# Shaping a minibinder against a DUF1476 domain-containing protein

The starting design was a 65-residue minibinder that laid its first and third helices against the target, a DUF1476 domain-containing protein from Alphaproteobacteria.

Starting design: QLSRRQRRRIALKLMLMYLLEKAKRKRRSGKASEEEEEVIAEIEAMLDNPDFDDDEAFDVVFDLL

Target: MTTFNDREKGFEAKFSHDQDLQFRVRMRRNKLAGLWAAELLGLEGKAAQTYAKACCEADFEVPGDQDVIDKIRGDLTAKGIDRSDHLIQAELDRLMIVAKEEIAAEEG

Predicted structure:
């Protein structure tokens, strides 16, 4: 077994342990946040789903909430809808609780 | 050491494995629909393909979020 092989297996184990639940909950939250923002933008049906997917993609590769906040605020501003980063973060925090509850019920 | 793309693919693979096990548990309890059987087959095909398309895998994960 090589040193590179051991490092990769160690990363996969750590990633799975640290990321599995947090990742699922964060992605559910981002989907919910995207649907919330899509409603403000006047998007419905498939367009709303496509927007929510873009919101999930914005936060998929890099931890932290700023990329999804920047996307939502920028899109709302472009439509003339005034929402501060503070208000968007407050909605993300609320939706994190919702996401945790939804995933717990599904596991349950 | 691992690139952003490699980390994304690992995360997608792990999420697909979780979703597959969830669907199989539902199937073993006798509650799986015909659509859920198709989801199982689709995820298994992706996990068996070492060159799976990142964007296709993300779409499957997103649809099940």

The binder's helix 1 ran past target Phe11, Phe15, Phe23 and Arg24 and also touched target Phe60. Helix 3 set Phe58 and Phe62 against the target helix bearing Lys53 and Cys56, while the terminal Leu65 rested on target Met27. All structures and effects on binding described here were computed, not measured. Residues belong to the binder unless marked as the target's.

Each design was made from the template, meaning the best design up to that point.

## 1. Gln1Glu/Ala11Trp/Met15Leu/Phe62Gln

This design was a far poorer predicted binder than the start, and it could not be placed reliably on the target. Phe62 had lain against target Lys31, Ala52, Lys53 and Cys56. Losing that ring may have hurt, as may the bulk of Trp11, but the four changes cannot be separated.

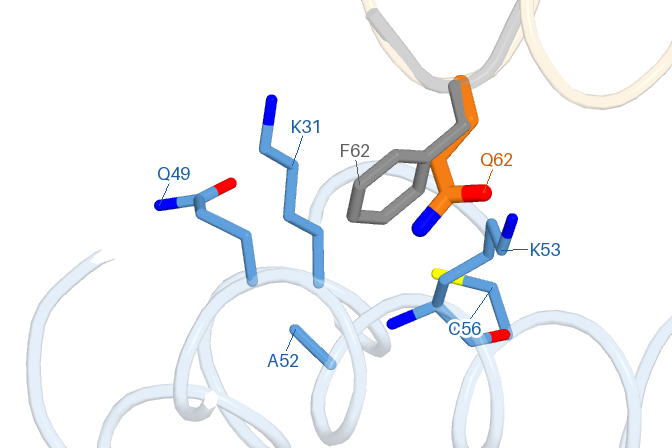
Phe62Gln laid onto the earlier pose, with the old side chain in gray, the new one in orange, and target Lys31, Gln49, Ala52, Lys53 and Cys56 in blue. The close-ups each come from a single predicted structure, whose polar contacts are dashed; some don't hold up in repeat predictions, and the text doesn't count them.

## 2. Phe62Ile

Phe62Ile alone gave a poorer predicted binder, again without a dependable pose. Isoleucine is hydrophobic but short and branched, so this site probably suits a flat ring that can lie along the target's lysine side chains.

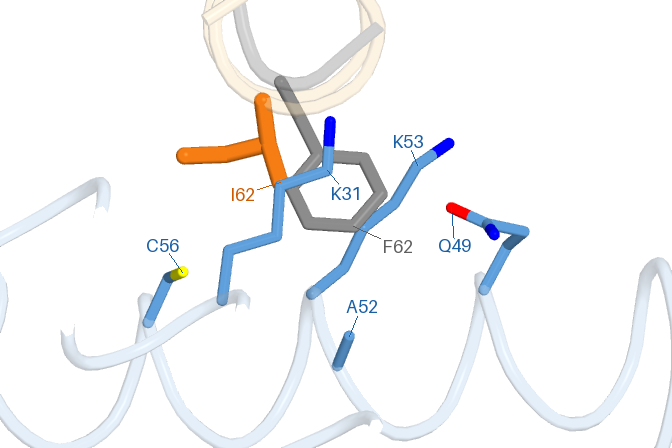
Phe62Ile beside target Lys31, Ala52, Lys53 and Cys56.

## 3. Leu2Met/Ala11Tyr/Phe62Tyr/Leu64Gln

Predicted binding was about the same after these changes, and the start remained the template. Tyr62 kept the ring's packing and formed a hydrogen bond to target Gln49, though the backbone bond to target Lys31 disappeared. Tyr11 reached beyond target Phe15 to target Phe23 and Phe60. Met2 and Gln64 behaved like the residues they replaced.

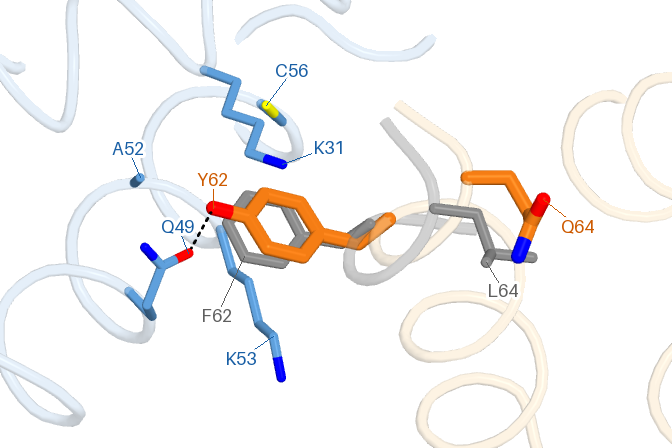
Phe62Tyr/Leu64Gln, with target Lys31, Gln49, Lys53 and Cys56.

## 4. Leu65Ile

Changing the last residue to isoleucine made a better predicted binder, which became the template. Like leucine, Ile65 touched target Met27 and bonded through its backbone to target Lys31. Far away, Gln6 picked up target Phe4, but the local contacts did not explain the gain.

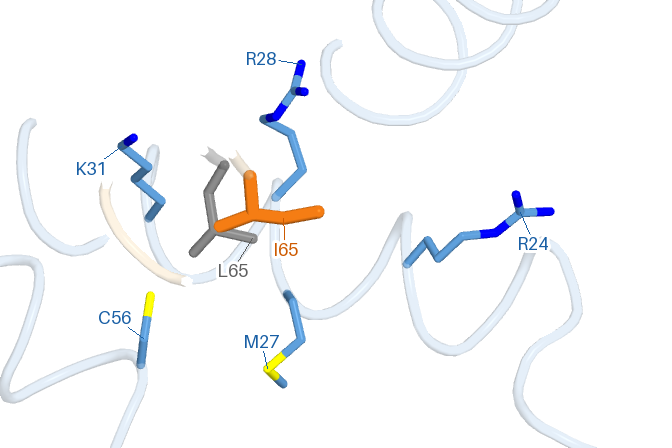
Leu65Ile among target Arg24, Met27, Arg28 and Lys31.

## 5. Lys22Asn/Phe58Gln/Phe62Leu/Leu64Glu

The result was a far poorer predicted binder with no trustworthy placement. Both interface rings of helix 3 were gone, including Phe58, which had covered target Lys53, Cys56, Glu57 and Phe60. Asn22 also lacked the charge that had paired Lys22 with target Glu106. Lost aromatic packing is a plausible cause, though no change was isolated.

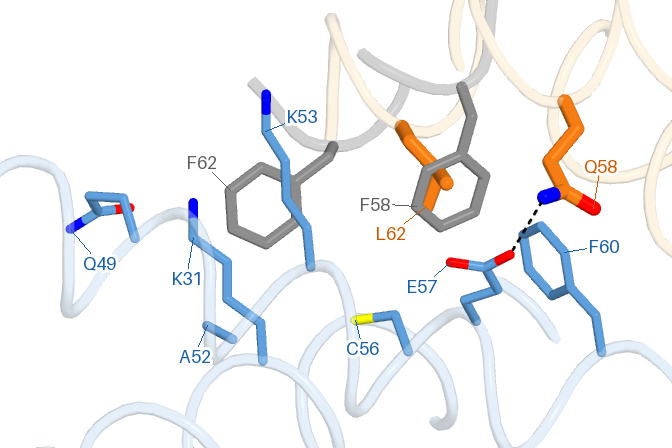
Phe58Gln/Phe62Leu, with target Lys31, Lys53, Cys56, Glu57 and Phe60.

## 6. Phe62Tyr

By itself, Phe62Tyr left predicted binding essentially unchanged and was not kept. The ring stayed in its site and hydrogen-bonded to target Gln49, while the start of the binder lost contact with target Phe4 and Glu8. Set beside design 2, this suggests that the ring mattered and the hydroxyl added little.

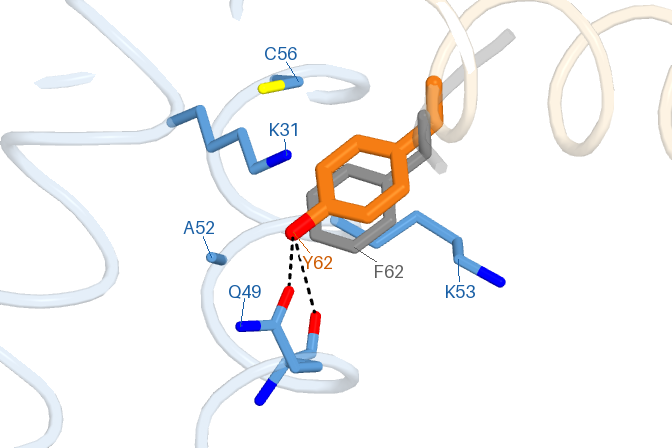
Phe62Tyr near target Lys31, Gln49, Ala52 and Lys53.

## 7. Leu12Val

Valine at this helix 1 position produced a poorer predicted binder. Both residues touched target Phe60, so the contacts offered no clear reason. Valine's shorter reach or weaker preference for helices may have contributed.

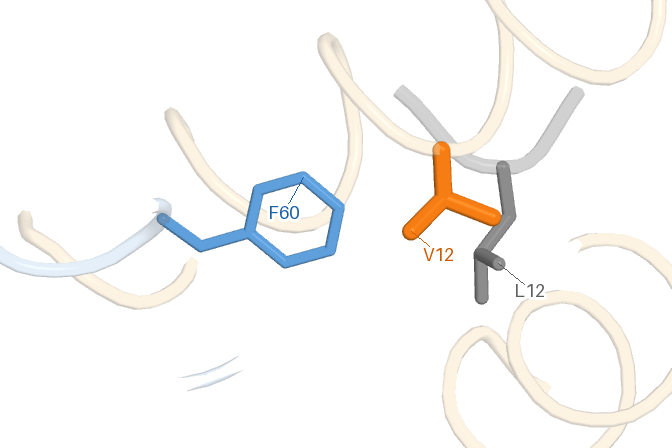
Leu12Val next to target Phe60.

## 8. Leu14Arg

With Leu14Arg, the design was a far better predicted binder and took over as the template. Leu14 had leaned on target Phe15 from helix 1, whereas arginine formed a salt bridge with target Asp20 and a hydrogen bond to target Gln19.

The pose shifted as well. Leu2 and Gln6 left target Phe11 and Phe4, while Arg7 met target Glu61 and Tyr18 met target Asp20. The long, positive side chain probably helped anchor the helix in this new position.

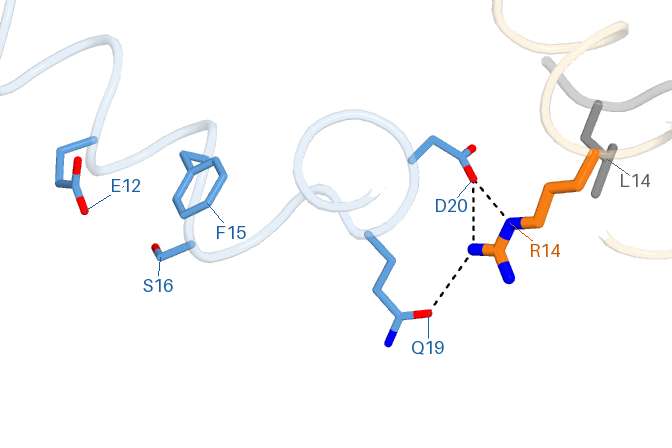
Leu14Arg, with target Phe15, Ser16, Gln19 and Asp20.

## 9. Ala11Gly

Ala11Gly yielded a poorer predicted binder. In the shifted pose, Ala11 sat against target Phe60, which glycine only grazed, and Arg14 lost its packing against target Asp20. Removing the methyl group likely cost both a snug contact and some helix stability.

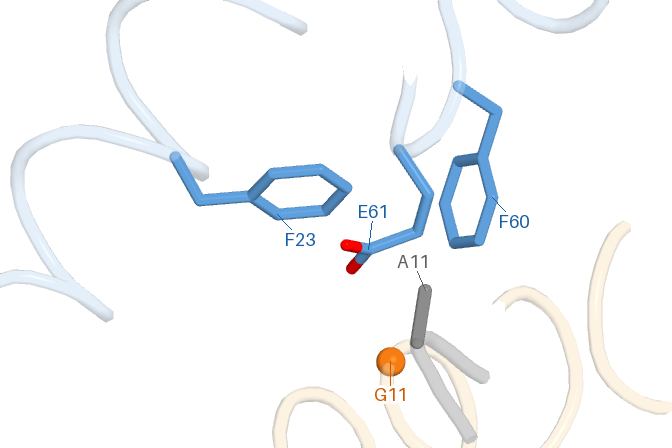
Ala11Gly beside target Phe23, Phe60 and Glu61.

## 10. Ala11Phe

Phenylalanine at the same position made a far poorer predicted binder. It reached target Phe23, Met27 and Phe60, but Met15 came off target Phe23, Leu12 off target Phe60 and Arg7 off target Glu61. The ring seems to have displaced its neighbors. Tyrosine had been tolerated here in design 3, but alongside other changes and before the pose shifted.

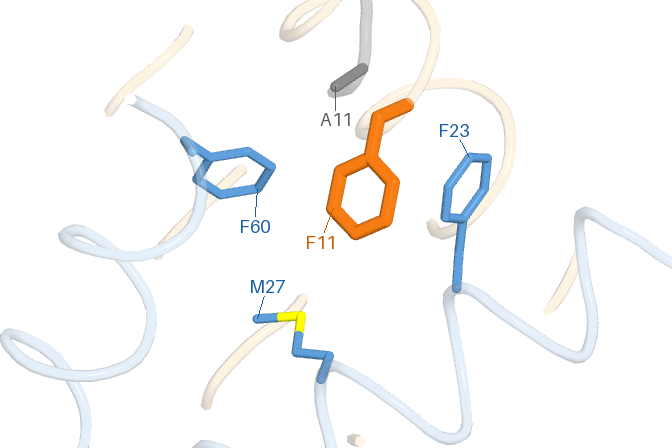
Ala11Phe among target Phe23, Met27 and Phe60.

## 11. Arg14Leu/Lys22Arg/Lys24Arg/Val61Ile

This combination was a far poorer predicted binder than the template. Leu14 gave up the bonds to target Gln19 and Asp20 and found no stable partner. Arg22 paired with target Glu107 and Ile61 settled against target Phe60, while position 24 stayed out of the interface. Given design 8, the loss of Arg14 is the likeliest cause.

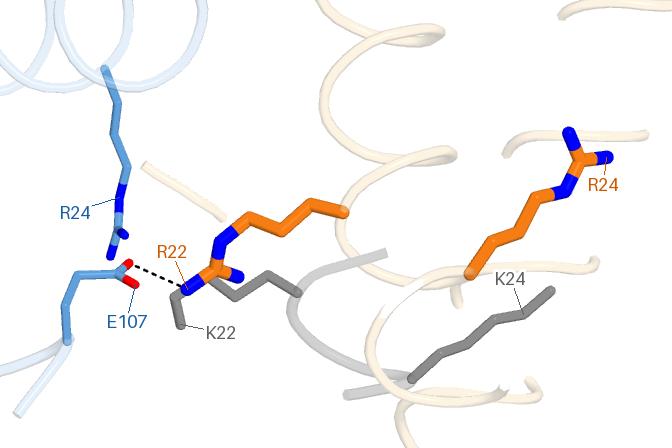
Lys22Arg/Lys24Arg on the binder, with target Arg24 and Glu107.

## 12. Lys22Glu

Reversing this helix 1 charge gave an about equally good predicted binder, so the template stood. Lys22 had been close to the positive target Arg24, and Glu22 lay near the negative target Glu107. One repulsion apparently replaced another.

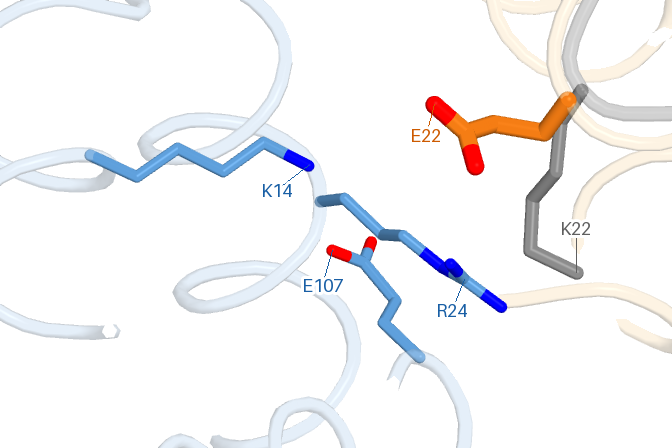
Lys22Glu, with target Lys14, Arg24 and Glu107.

## 13. Leu12Met/Tyr18Ile/Lys22Glu/Phe58Met

Together these changes made a better predicted binder, and all four were carried forward. Ile18 kept tyrosine's contacts with target Asp20 and Arg24 and added target Phe23. This time, Glu22 formed a salt bridge with target Arg24, although it remained near target Glu107. Both methionines lay against target Phe60, and Met58 held target Lys53 and Glu57 but lost target Cys56.

The smaller residue at position 18 may have let Glu22 reach its partner, but the gain can be assigned only to the set.

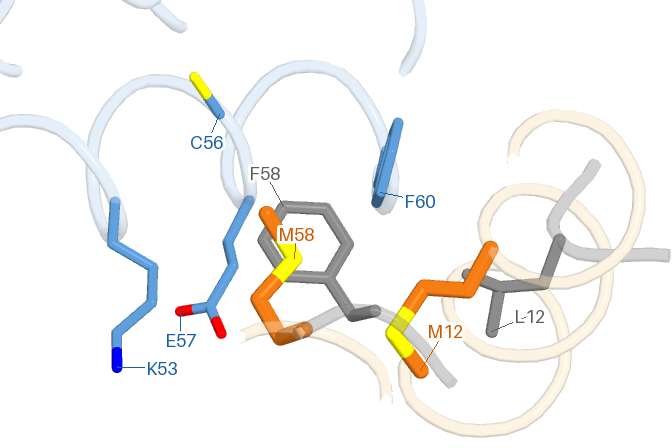
Leu12Met/Phe58Met beside target Lys53, Cys56, Glu57 and Phe60.

## 14. Arg4Phe/Ala11Thr/Arg14Asn/Ile65Leu

A poorer predicted binder came from this set. Two salt bridges vanished, from Arg4 to target Glu61 and from Arg14 to target Asp20. Thr11 added a contact with target Phe23, while Leu65 kept target Met27 and Arg28 but let go of target Arg24 and Lys31. The decline fits designs 4 and 8, although each change's share is unknown.

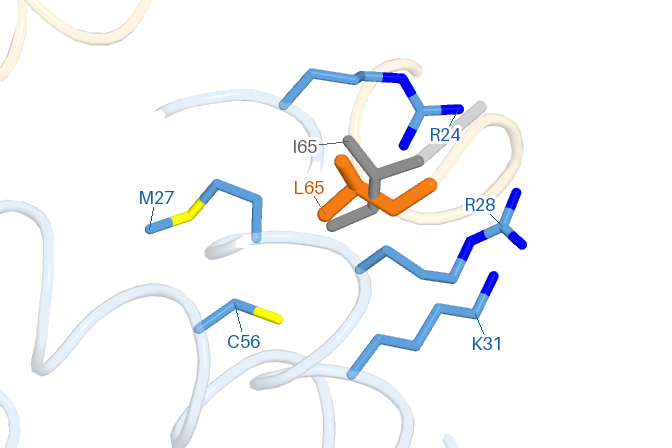
Ile65Leu, with target Arg24, Met27, Arg28 and Lys31.

## 15. Arg7Leu

Arg7Leu was neither a better nor a poorer predicted binder and was not adopted. Arg7 had hydrogen-bonded from helix 1 to the backbone of target Glu61, whereas leucine only brushed target Phe60 and Glu61. That bond therefore appeared dispensable.

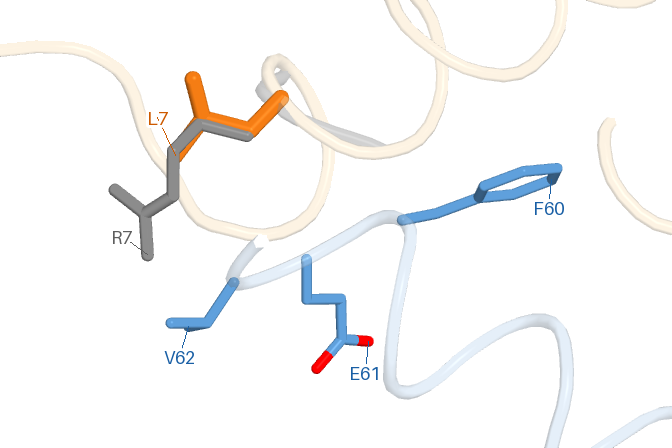
Arg7Leu near target Phe60, Glu61 and Val62.

## 16. Ile65Met

Methionine at the terminus gave a comparable predicted binder, and the template kept isoleucine. Met65 stayed against target Lys31 but traded target Met27 for target Cys56, and a backbone hydrogen bond moved from target Arg24 to target Lys31. These exchanges may have roughly cancelled.

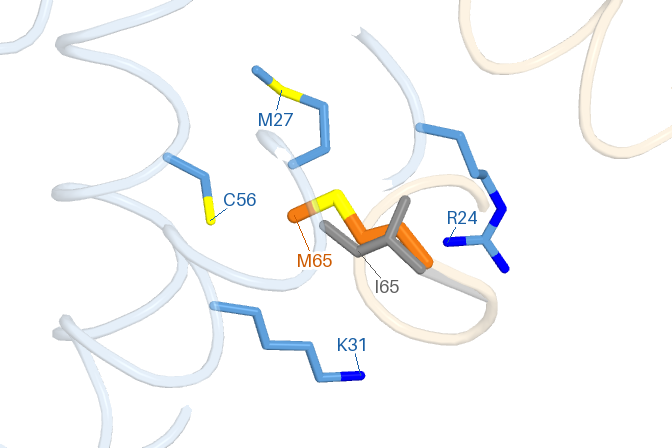
Ile65Met among target Arg24, Met27, Lys31 and Cys56.

## What this target wants

The best design overall was design 13, a far better predicted binder than the start, with a confidently modelled interface. It carried Leu12Met/Leu14Arg/Tyr18Ile/Lys22Glu/Phe58Met/Leu65Ile.

Final design: QLSRRQRRRIAMKRMLMILLEEAKRKRRSGKASEEEEEVIAEIEAMLDNPDFDDDEAMDVVFDLI

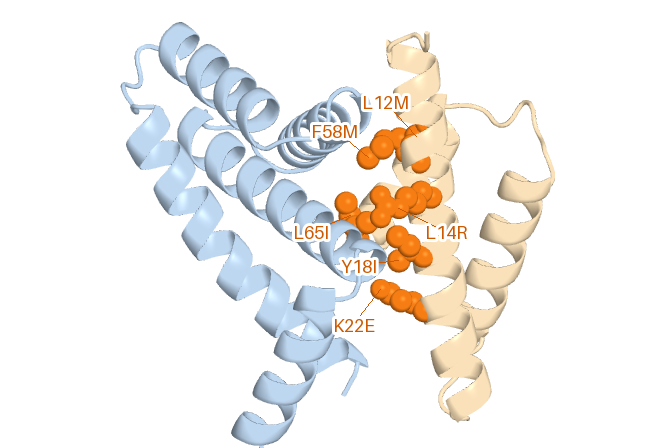
The final complex, with the target in pale blue, the binder in pale orange and the side chains that differ from the start as orange spheres.

The predictions favored a hydrophobic center over target Phe23, Met27 and Phe60, supplied by Ala11, Met12, Met15, Ile18 and Met58. Position 62 did best with an aromatic ring, phenylalanine or tyrosine, against target Lys31 and Lys53. At position 65, isoleucine was preferred to leucine, and methionine did about as well as isoleucine.

Around this center, the predictions favored complementary charges, above all Arg14 facing target Asp20. The final model also paired Arg4 with target Glu61, Arg8 with target Glu57, Arg25 with target Glu107 and Asp59 with target Lys53, though none of these was tested alone. Glu22 paired with target Arg24 only in combination with other changes.

The changes to avoid, by these predictions, were removing Arg14, placing a non-aromatic residue at 62, shortening position 12 to valine and, in the final pose, replacing Ala11 with either glycine or a bulky ring.